The binder covers a patch where several helices of the target meet the loop at the end of its chain. Aromatic, leucine and proline side chains make much of this surface hydrophobic, with charged residues and exposed backbone among them. The target is a putative conserved bacterial protein resembling the C-terminal domain of the eukaryotic chaperone sacsin, and the binder is an antibody Fv.

Target sequence: MLDTAIYHCQQAAEKAVKGYLVFCDQEFERTHDIELLVQTAARYAQGFLNWIDVGIKLTPYARIYRYPGYAGEPDSEQVAWALSAAEGLYRFVVSLLPPEIGTE

Starting Fv: VH: EVQLVQSGAEVKKPGESLKISCKGSGYTFTDSWIGWVRQMPGKGLEWMGVIMLEYSETRYSPSFQGQVTISADKSISTAYLQWSSLKASDTAMYYCARASRDKKSPEDGAFGAVWGKGTTVTVSS VL: QSVLTQPPSASGTPGQRVTISCSGSSSNKRIKYVYWYQQLPGTAPKLFIYRNNKRPSGVPDRFSGSKSGTSASLAISGLRSEDEADYYCAALLPPPSFYVFGTGTKVTVL

The predicted pose of the binder on its target:
């Protein structure tokens, strides 16, 4: 289920960045736009600037393969990239949270 | 077995530079935050800032932003606190302290679960 | 900038209960966790309470912490002479501060 896997990569990345913004007491729009969330997070940690391209590329996966009648699936290389990118952003976010927050 | 070993006491003159160190052992260095705490003679504890070792991200207390530099050398498991130009008002005890993502004990995530013994810095003419 | 205010001193006789307050000066709704440290003369601080009310291994259960709204408290029951020390609260805050220490309380055992 490559379309489901790539959707979950987008969701994991979105939730990670939102979790960081919650720790910062930063209000943010209800959005799936990871680029916007990452730009907002960069106000608190400039290292987020390195993740803007990841945000741009992951954002469409919130919706692109979810419409009835869409004629394609992501290929396995696209999913592998999305998994690696989402994991990388997640690890970056967690590294910026105090060890007592954001992990169990 | 987890230890933070700080460099020895320093006596300096105003205007000199200084870099003091905090070497970690007994744990995976990059799984933690190392923070620096100042205690002026007869005064309380002041949080100065932290380095988040996995990606070498730093954060400073507003009071210390631009006053010091926090850095690390991961290859030797060592964090640093550095001044480009010391002032007499920098005379203090400086502690490093750890908060760890590797939670062997429940308290390990807390800032200051482990402390160094401190480095005395004296700045006088 | 946030400031955590503690009484400068507290005292009691052996066996008494001593309570130390810790109050934020701005919005304590931003405080994520409260910590307490004991500092014996000439030594580094030692963690006594983390995450508001938890004790590290080796800290006696006569030490207890609490957090209520914008305030926090350390209680020492059954006060002993070895409890004579400086005590600091600290808070985990959102950036940029992350951590802030309280002003400190000297506990004297009479």
């Amino acid at each position: 289920m490559l379309d489901t896997a790539i959707y979950h990569c987008q969701q994991a990345a979105e939730k990670a960045v939102k979790g960081y913004l919650v720790f910062c007491d930063q209000e943010f729009e209800r959005t799936h736009d990871i680029e916007l969330l990452v730009q907002t997070a960069a106000r608190y940690a400039q290292g987020f600037l390195n993740w803007i391209d990841v945000g741009i590329k992951l954002t469409p996966y919130a919706r692109i393969y979810r419409y009835p009648g869409y004629a394609g699936e992501p290929d396995s290389e696209q999913v592998a990239w999305a998994l690696s990118a989402a994991e990388g952003l997640y690890r970056f976010v967690v590294s910026l949270l105090p060890p007592e927050i954001g992990t169990e | 077995e987890v230890q933070l070993v700080q460099s020895g006491a320093e006596v300096k003159k105003p205007g000199e530079s200084l870099k003091i160190s905090c070497k970690g052992s007994g744990y995976t260095f990059t799984d933690s935050w190392i923070g620096w705490v100042r205690q002026m003679p007869g005064k309380g504890l002041e949080w100065m800032g932290v380095i988040m070792l996995e990606y070498s991200e730093t954060r400073y207390s507003p009071s210390f932003q631009g006053q010091v530099t926090i850095s690390a050398d991961k290859s030797i498991s060592t964090a640093y606190l550095q001044w480009s130009s010391l002032k007499a008002s920098d005379t203090a005890m400086y502690y490093c302290a750890r908060a760890s993502r590797d939670k062997k004990s429940p308290e390990d995530g807390a800032f200051g679960a482990v402390w160094g013994k401190g480095t005395t810095v004296t700045v006088s003419s | 900038q946030s400031v955590l205010t503690q009484p400068p001193s507290a005292s009691g006789t052996p066996g008494q209960r001593v309570t130390i307050s810790c109050s934020g000066s701005s919005s304590n709704k931003r405080i994520k966790y409260v910590y307490w440290y004991q500092q014996l003369p000439g030594t580094a601080p030692k963690l006594f309470i983390y995450r508001n009310n938890k004790r590290p291994s080796g800290v006696p259960d006569r030490f207890s912490g609490s957090k209520s709204g914008t305030s926090a408290s350390l209680a020492i029951s059954g006060l002993r002479s070895e409890d004579e020390a400086d005590y600091y609260c600290a808070a985990l805050l959102p950036p940029p501060s992350f951590y802030v220490f309280g002003t400190g309380t000297k506990v004297t055992v009479l």

All structures and binding outcomes here are computer predictions, not measurements. Binder residues carry the prefix VH or VL, and unprefixed residues belong to the target. Numbering is sequential along each chain. Each design is made from, and compared with, the best so far, called the incumbent.

## VL L92Q

VL L92, in CDR-L3, rests against P98 and I101. Would glutamine here be worth keeping?

No, predicted binding declines. Glutamine still meets P98 but leaves I101, and the salt bridge from VL K32 to D25 disappears. A polar amide probably suits these nonpolar neighbours less well than leucine does. The starting Fv remains the incumbent.

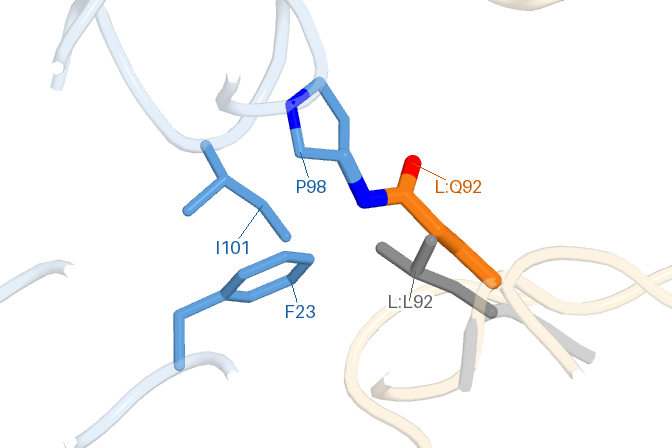
VL L92Q beside F23, P98 and I101, with the old side chain gray, the new one orange and target residues blue. In every panel, a dashed line is a polar contact in that particular model; some don't hold up in repeat predictions, and the text doesn't count them.

## VL L92W

What happens to target engagement if the same leucine, against P98 and I101, becomes tryptophan?

Engagement is predicted to weaken. Tryptophan keeps both contacts, but VL K32 loses its salt bridge, VH K103 loses its hydrogen bond to the P99 backbone, and VH R59 switches backbone partners from Y44 to L96. The bulky ring may shift the whole interface.

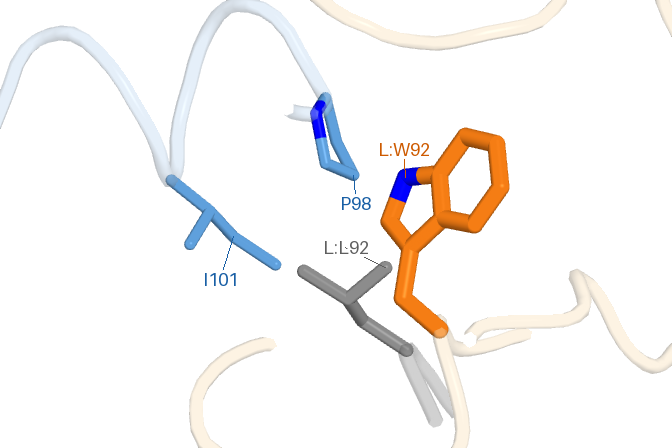
VL L92W with target residues P98 and I101.

## VH P106D + VL L92S

VH P106, in CDR-H3, has no lasting target contact, while VL L92 touches P98 and I101. Will aspartate and serine, respectively, let the binder engage more strongly?

No, far less strongly in the prediction, which yields no reliable bound arrangement. Serine removes hydrophobic surface and losing proline may loosen CDR-H3, but their effects cannot be separated.

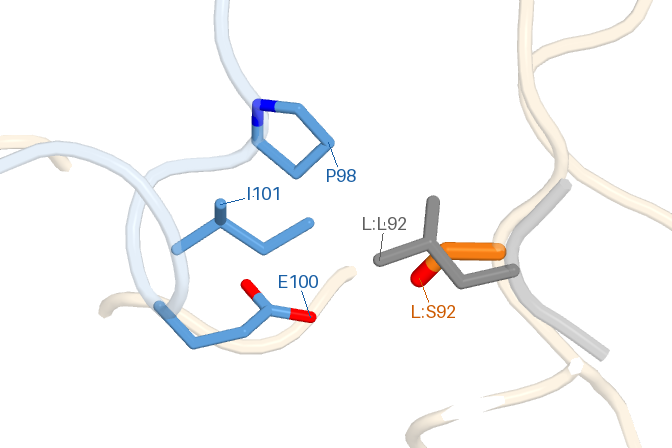
VL L92S with P98, E100 and I101.

## VH Y55K

VH Y55, in CDR-H2, lies against F92 and S95 on a target helix. Does lysine strengthen, weaken or preserve binding?

It weakens binding, by the computed estimate. Lysine keeps S95 but loses F92, and VH W33 loses its hydrogen bond to the S95 backbone. Contact between the two aromatic rings probably helps seat VH on this helix.

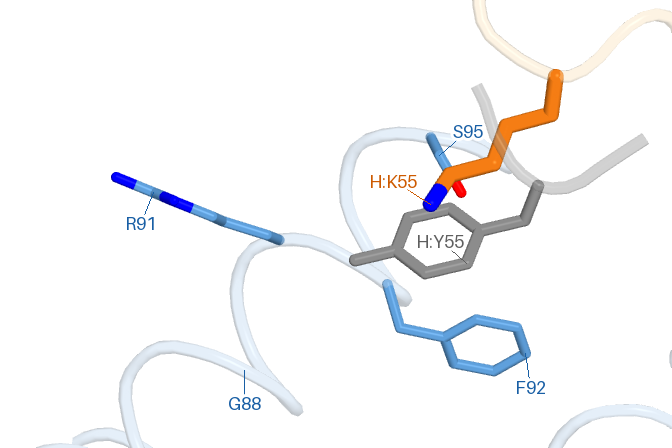
VH Y55K with G88, R91, F92 and S95.

## VH R101N + VL R51N

VH R101, in CDR-H3, hydrogen-bonds to the backbone of V94 and L97 and touches V94, S95 and P99. VL R51, in CDR-L2, lies against E100. If only improvements are worth pursuing, does a pair of asparagines qualify?

It doesn't; predicted binding falls sharply, and the complex cannot be modelled with confidence. Asparagine lacks arginine's reach and charge, which could matter at either site.

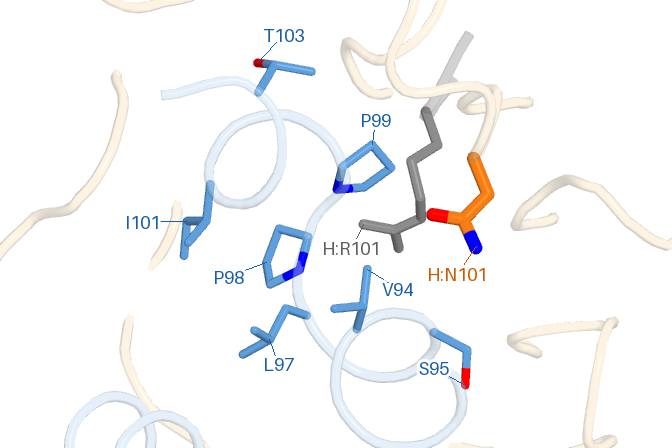
VH R101N with target residues including V94, S95, L97 and P99.

## VH R59K

VH R59, in CDR-H2, hydrogen-bonds to the Y44 backbone and touches A45. Would lysine be worth adopting?

Not especially; predicted binding barely changes, and the incumbent stays. Lysine keeps the hydrogen bond and gives up A45, with a few contact shifts elsewhere. Arginine's particular shape seems unnecessary here.

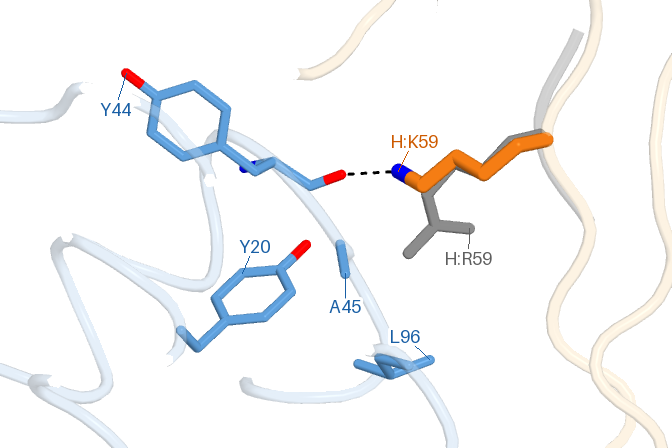
VH R59K with Y20, Y44, A45 and L96.

## VH M52N + VL F98G

VH M52, in CDR-H2, covers L96, and VL F98, in CDR-L3, meets F23 and P98. What should asparagine and glycine do to engagement?

The prediction is weaker engagement. Asparagine trades L96 for hydrogen bonds to S95, glycine makes no lasting contact, and the VL K32 salt bridge goes. The new hydrogen bonds apparently fail to repay the lost hydrophobic packing, though neither substitution is tested alone.

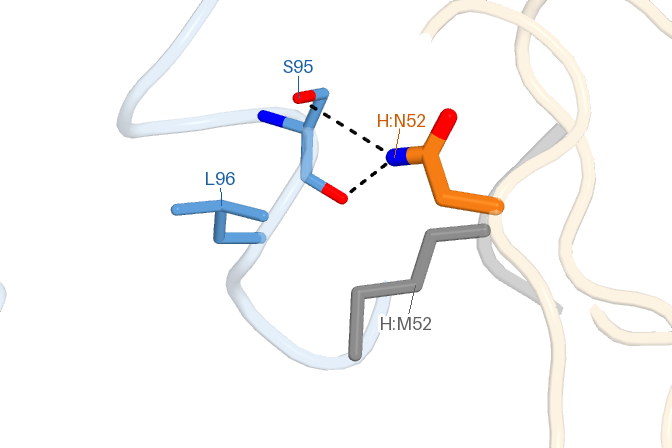
VH M52N with S95 and L96.

## VL Y50F

VL Y50 is a framework residue that only grazes E100. Will phenylalanine make the binder engage more strongly?

No, about as strongly in the model, so tyrosine stays. Phenylalanine grazes E100 in the same way, suggesting that the hydroxyl adds little at this edge of the interface.

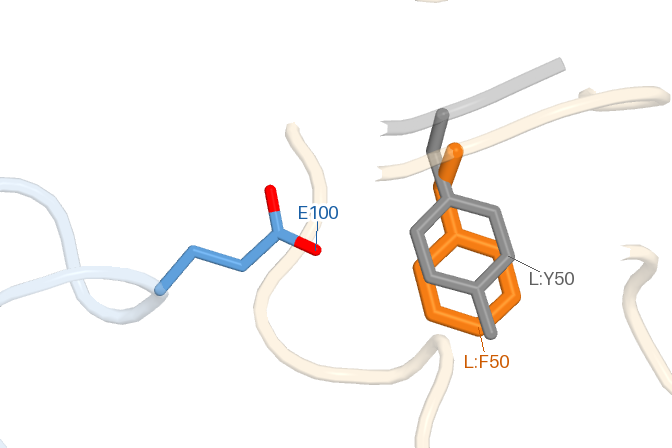
VL Y50F with target residue E100.

## VH R59N

VH R59 still reaches the Y44 backbone and A45. Is asparagine likely to strengthen, weaken or preserve binding?

It strengthens predicted binding, and this design becomes the incumbent. Asparagine makes no persistent target contact, so the contacts do not explain the gain. Since lysine behaves much like arginine, one possibility is that a long, positive side chain costs more to accommodate here than its hydrogen bond returns.

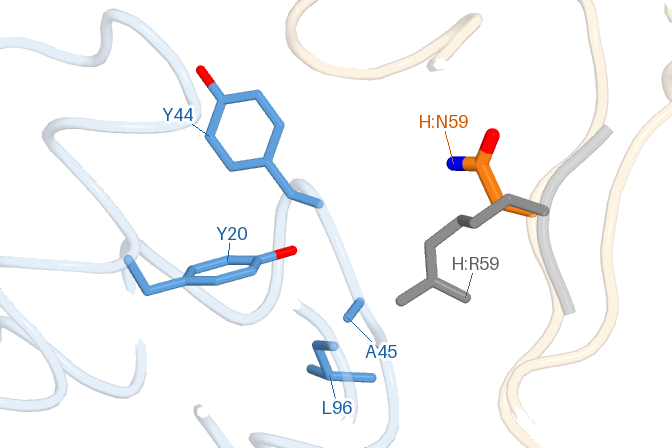
VH R59N with Y20, Y44, A45 and L96.

## VH A110R

VH A110, in CDR-H3, just brushes E100. Does arginine qualify as an improvement?

It doesn't; computed binding goes down. Arginine forms no lasting contact despite the nearby acid. VH W33 loses P99, and VH R101 loses its packing and backbone hydrogen bond with S95. The larger residue may disturb how CDR-H3 sits.

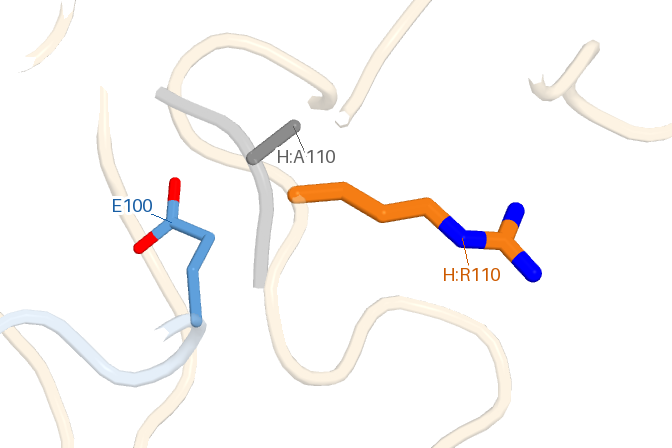
VH A110R with target residue E100.

## VH K103R

VH K103, in CDR-H3, hydrogen-bonds to the P99 backbone. Would arginine be worth keeping?

Not especially; modelled binding hardly moves, so lysine stays. Arginine preserves the bond and adds contact with E100 and T103. These extra contacts near the target's chain end apparently bring little net benefit.

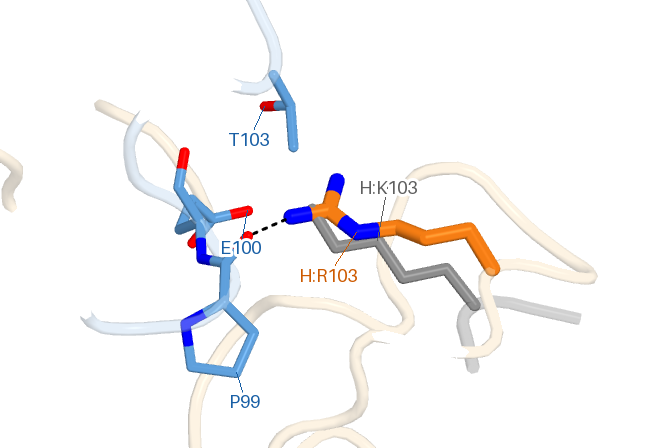
VH K103R with P99, E100 and T103.

## VH S100V + VH G109S

In CDR-H3, VH S100 skims P99, and VH G109 skims P99 and E100. What follows for engagement if they become valine and serine?

Weaker engagement is expected. Valine still only skims P99, while serine now presses against P99 and E100. VH R101 loses its bond to the S95 backbone, and VL K32 its salt bridge. Replacing glycine may crowd or reshape the loop, but valine could also contribute.

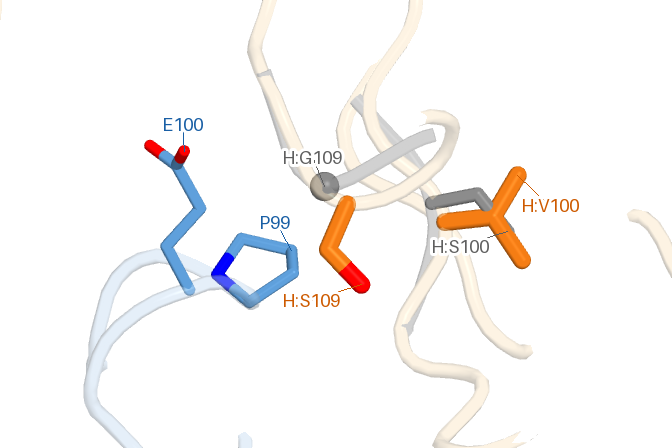
VH S100V + VH G109S with P99 and E100.

## VL R30N + VL Y35H

In CDR-L1, VL R30 forms a salt bridge with D25, while VL Y35 touches and hydrogen-bonds to E100. Will asparagine and histidine let the binder engage more strongly?

No, the predicted engagement is much weaker, with no dependable structure to inspect. Both substitutions alter partners of target acids, so either or both could be responsible.

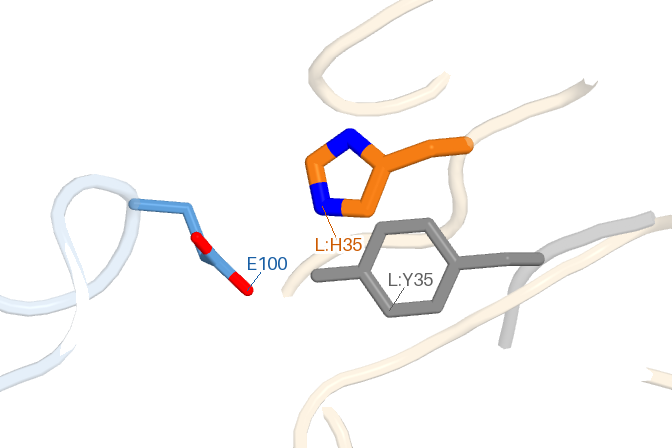
VL Y35H with target residue E100.

## VL Y33F + VL Y99R

VL Y33, in CDR-L1, rests on E100, and VL Y99, in CDR-L3, scarcely reaches P98. Do phenylalanine and arginine strengthen, weaken or preserve binding?

They strengthen it, by this prediction, and both join VH R59N in the incumbent. Phenylalanine settles against I101, arginine brushes E100, and VL K32 gains a hydrogen bond to the F23 backbone. Losses include the VL R51 salt bridge to E100 and the VL L92 contact with I101. A better hydrophobic match and added positive charge near E100 are both plausible causes, and neither is isolated.

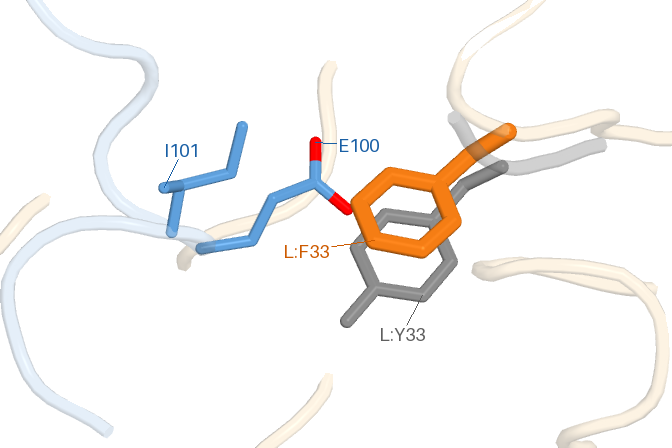
VL Y33F with E100 and I101.

## VL R30Y + VL R51W

VL R30 now only grazes D25, while VL R51 lies against E100 and forms a salt bridge with E104. Do tyrosine and tryptophan qualify as an improvement?

They don't; predicted binding drops. Tyrosine has no stable contact, and tryptophan keeps E100 without the E104 bridge. CDR-L3 gains some packing, but VL K32 leaves F23. Removing positive charge opposite an acidic surface is a likely cost.

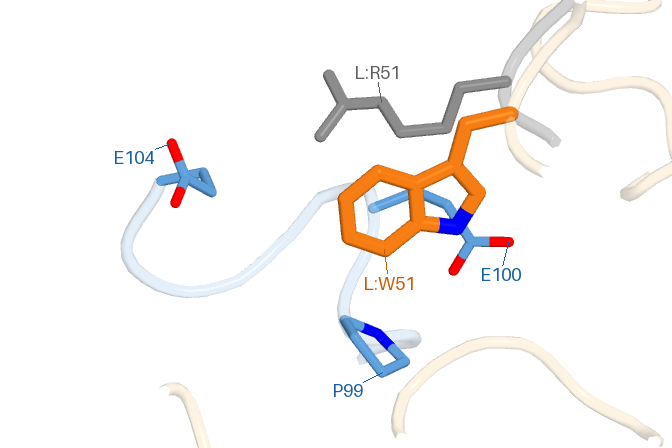
VL R51W with P99, E100 and E104.

## VL Y35R

VL Y35 holds E100 through both packing and a hydrogen bond. Would arginine be worth adopting here?

No, predicted binding declines steeply. Arginine hardly reaches E100, and VL K32 no longer lies against F23. Tyrosine's rigid ring probably positions its hydroxyl in a way that a flexible side chain cannot copy, even with a complementary charge.

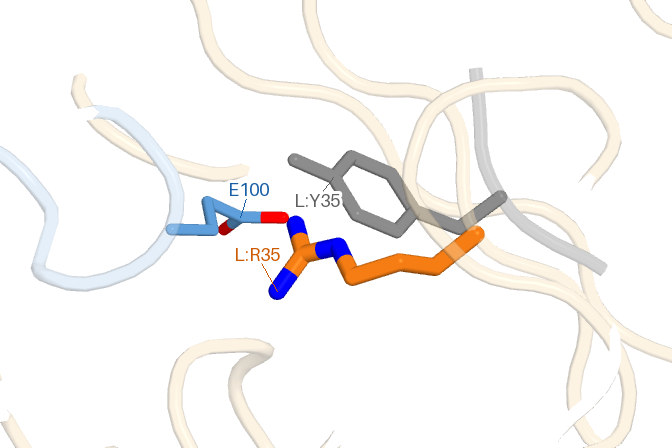
VL Y35R with target residue E100.

## VH S100A + VL L93I

VH S100 makes only glancing contact with P99, as VL L93 in CDR-L3 does with F23. How should alanine and isoleucine affect engagement?

Essentially no change is predicted, and neither is carried forward. Alanine still skims P99, and isoleucine has no lasting contact. These marginal positions seem to tolerate modest changes.

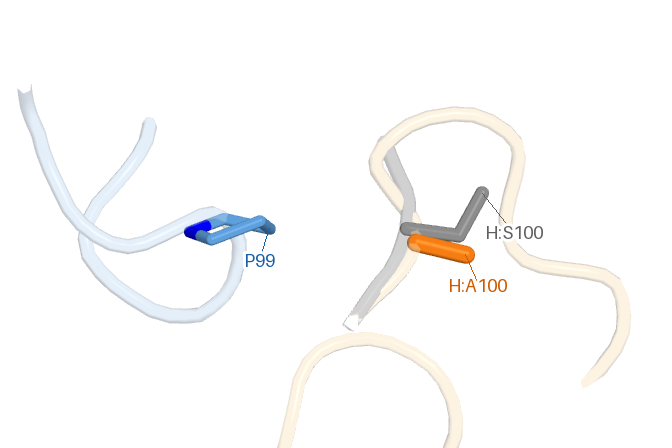
VH S100A with target residue P99.

## VH K103R + VL L92Y

In the incumbent, VH K103 hydrogen-bonds to T103, and VL L92 sits against F23 and P98. Will arginine and tyrosine make the binder engage more strongly?

No, less strongly, as modelled. Arginine only brushes P99, E100 and T103, tyrosine keeps P98 but loses F23, and VL K32 loses its hold on F23 and D25. Tyrosine is the likelier cause, since VH K103R alone is neutral in an earlier incumbent and the other replacements of VL L92 also accompany declines.

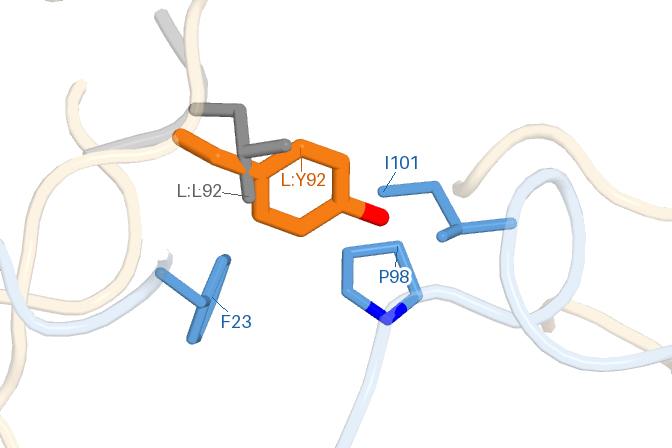
VL L92Y with F23, P98 and I101.

## The best design and what the target wants

The best design carries VH R59N + VL Y33F + VL Y99R. It is predicted to bind better than the starting Fv, and its interface is modelled with confidence.

Final Fv: VH: EVQLVQSGAEVKKPGESLKISCKGSGYTFTDSWIGWVRQMPGKGLEWMGVIMLEYSETNYSPSFQGQVTISADKSISTAYLQWSSLKASDTAMYYCARASRDKKSPEDGAFGAVWGKGTTVTVSS VL: QSVLTQPPSASGTPGQRVTISCSGSSSNKRIKFVYWYQQLPGTAPKLFIYRNNKRPSGVPDRFSGSKSGTSASLAISGLRSEDEADYYCAALLPPPSFRVFGTGTKVTVL

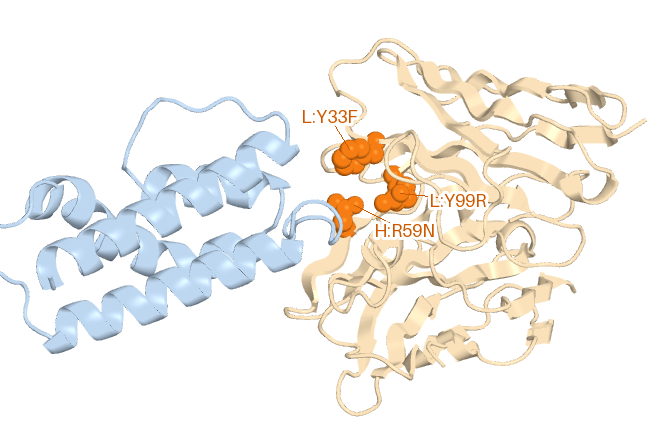
The whole final complex, with the target pale blue, the binder pale orange and side chains that differ from the start as orange spheres.

The predictions favor hydrophobic cover over the stretch from F92 to P99, combined with hydrogen bonds to its backbone. Aromatic VH Y55 meets F92, VH M52 covers L96, and VH W33 spans L96 to P99 while bonding to the S95 backbone. The long VH R101 reaches the backbone of V94 and L97. Of these, only VH Y55 is tested alone.

Around F23 and P98, they favor a medium-sized aliphatic residue, VL L92, with VL P95 and VL F98 adding cover on F23. The target's acids call for well-placed partners: VL Y35 for E100 above all, and probably positive side chains at VL K32 for D25 and VL R51 for E104. The VL K32 salt bridge is missing from many designs with weaker predicted binding. Short, neutral VH N59 is preferred to arginine or lysine, and VL F33 and VL R99 are favored as a pair.

The predictions argue against polar or bulky replacements for VL L92, against giving up hydrophobic cover, and against crowding the small residues of CDR-H3. They also give no support for adding arginine merely because E100 is close, least of all in place of a tyrosine that already hydrogen-bonds to it.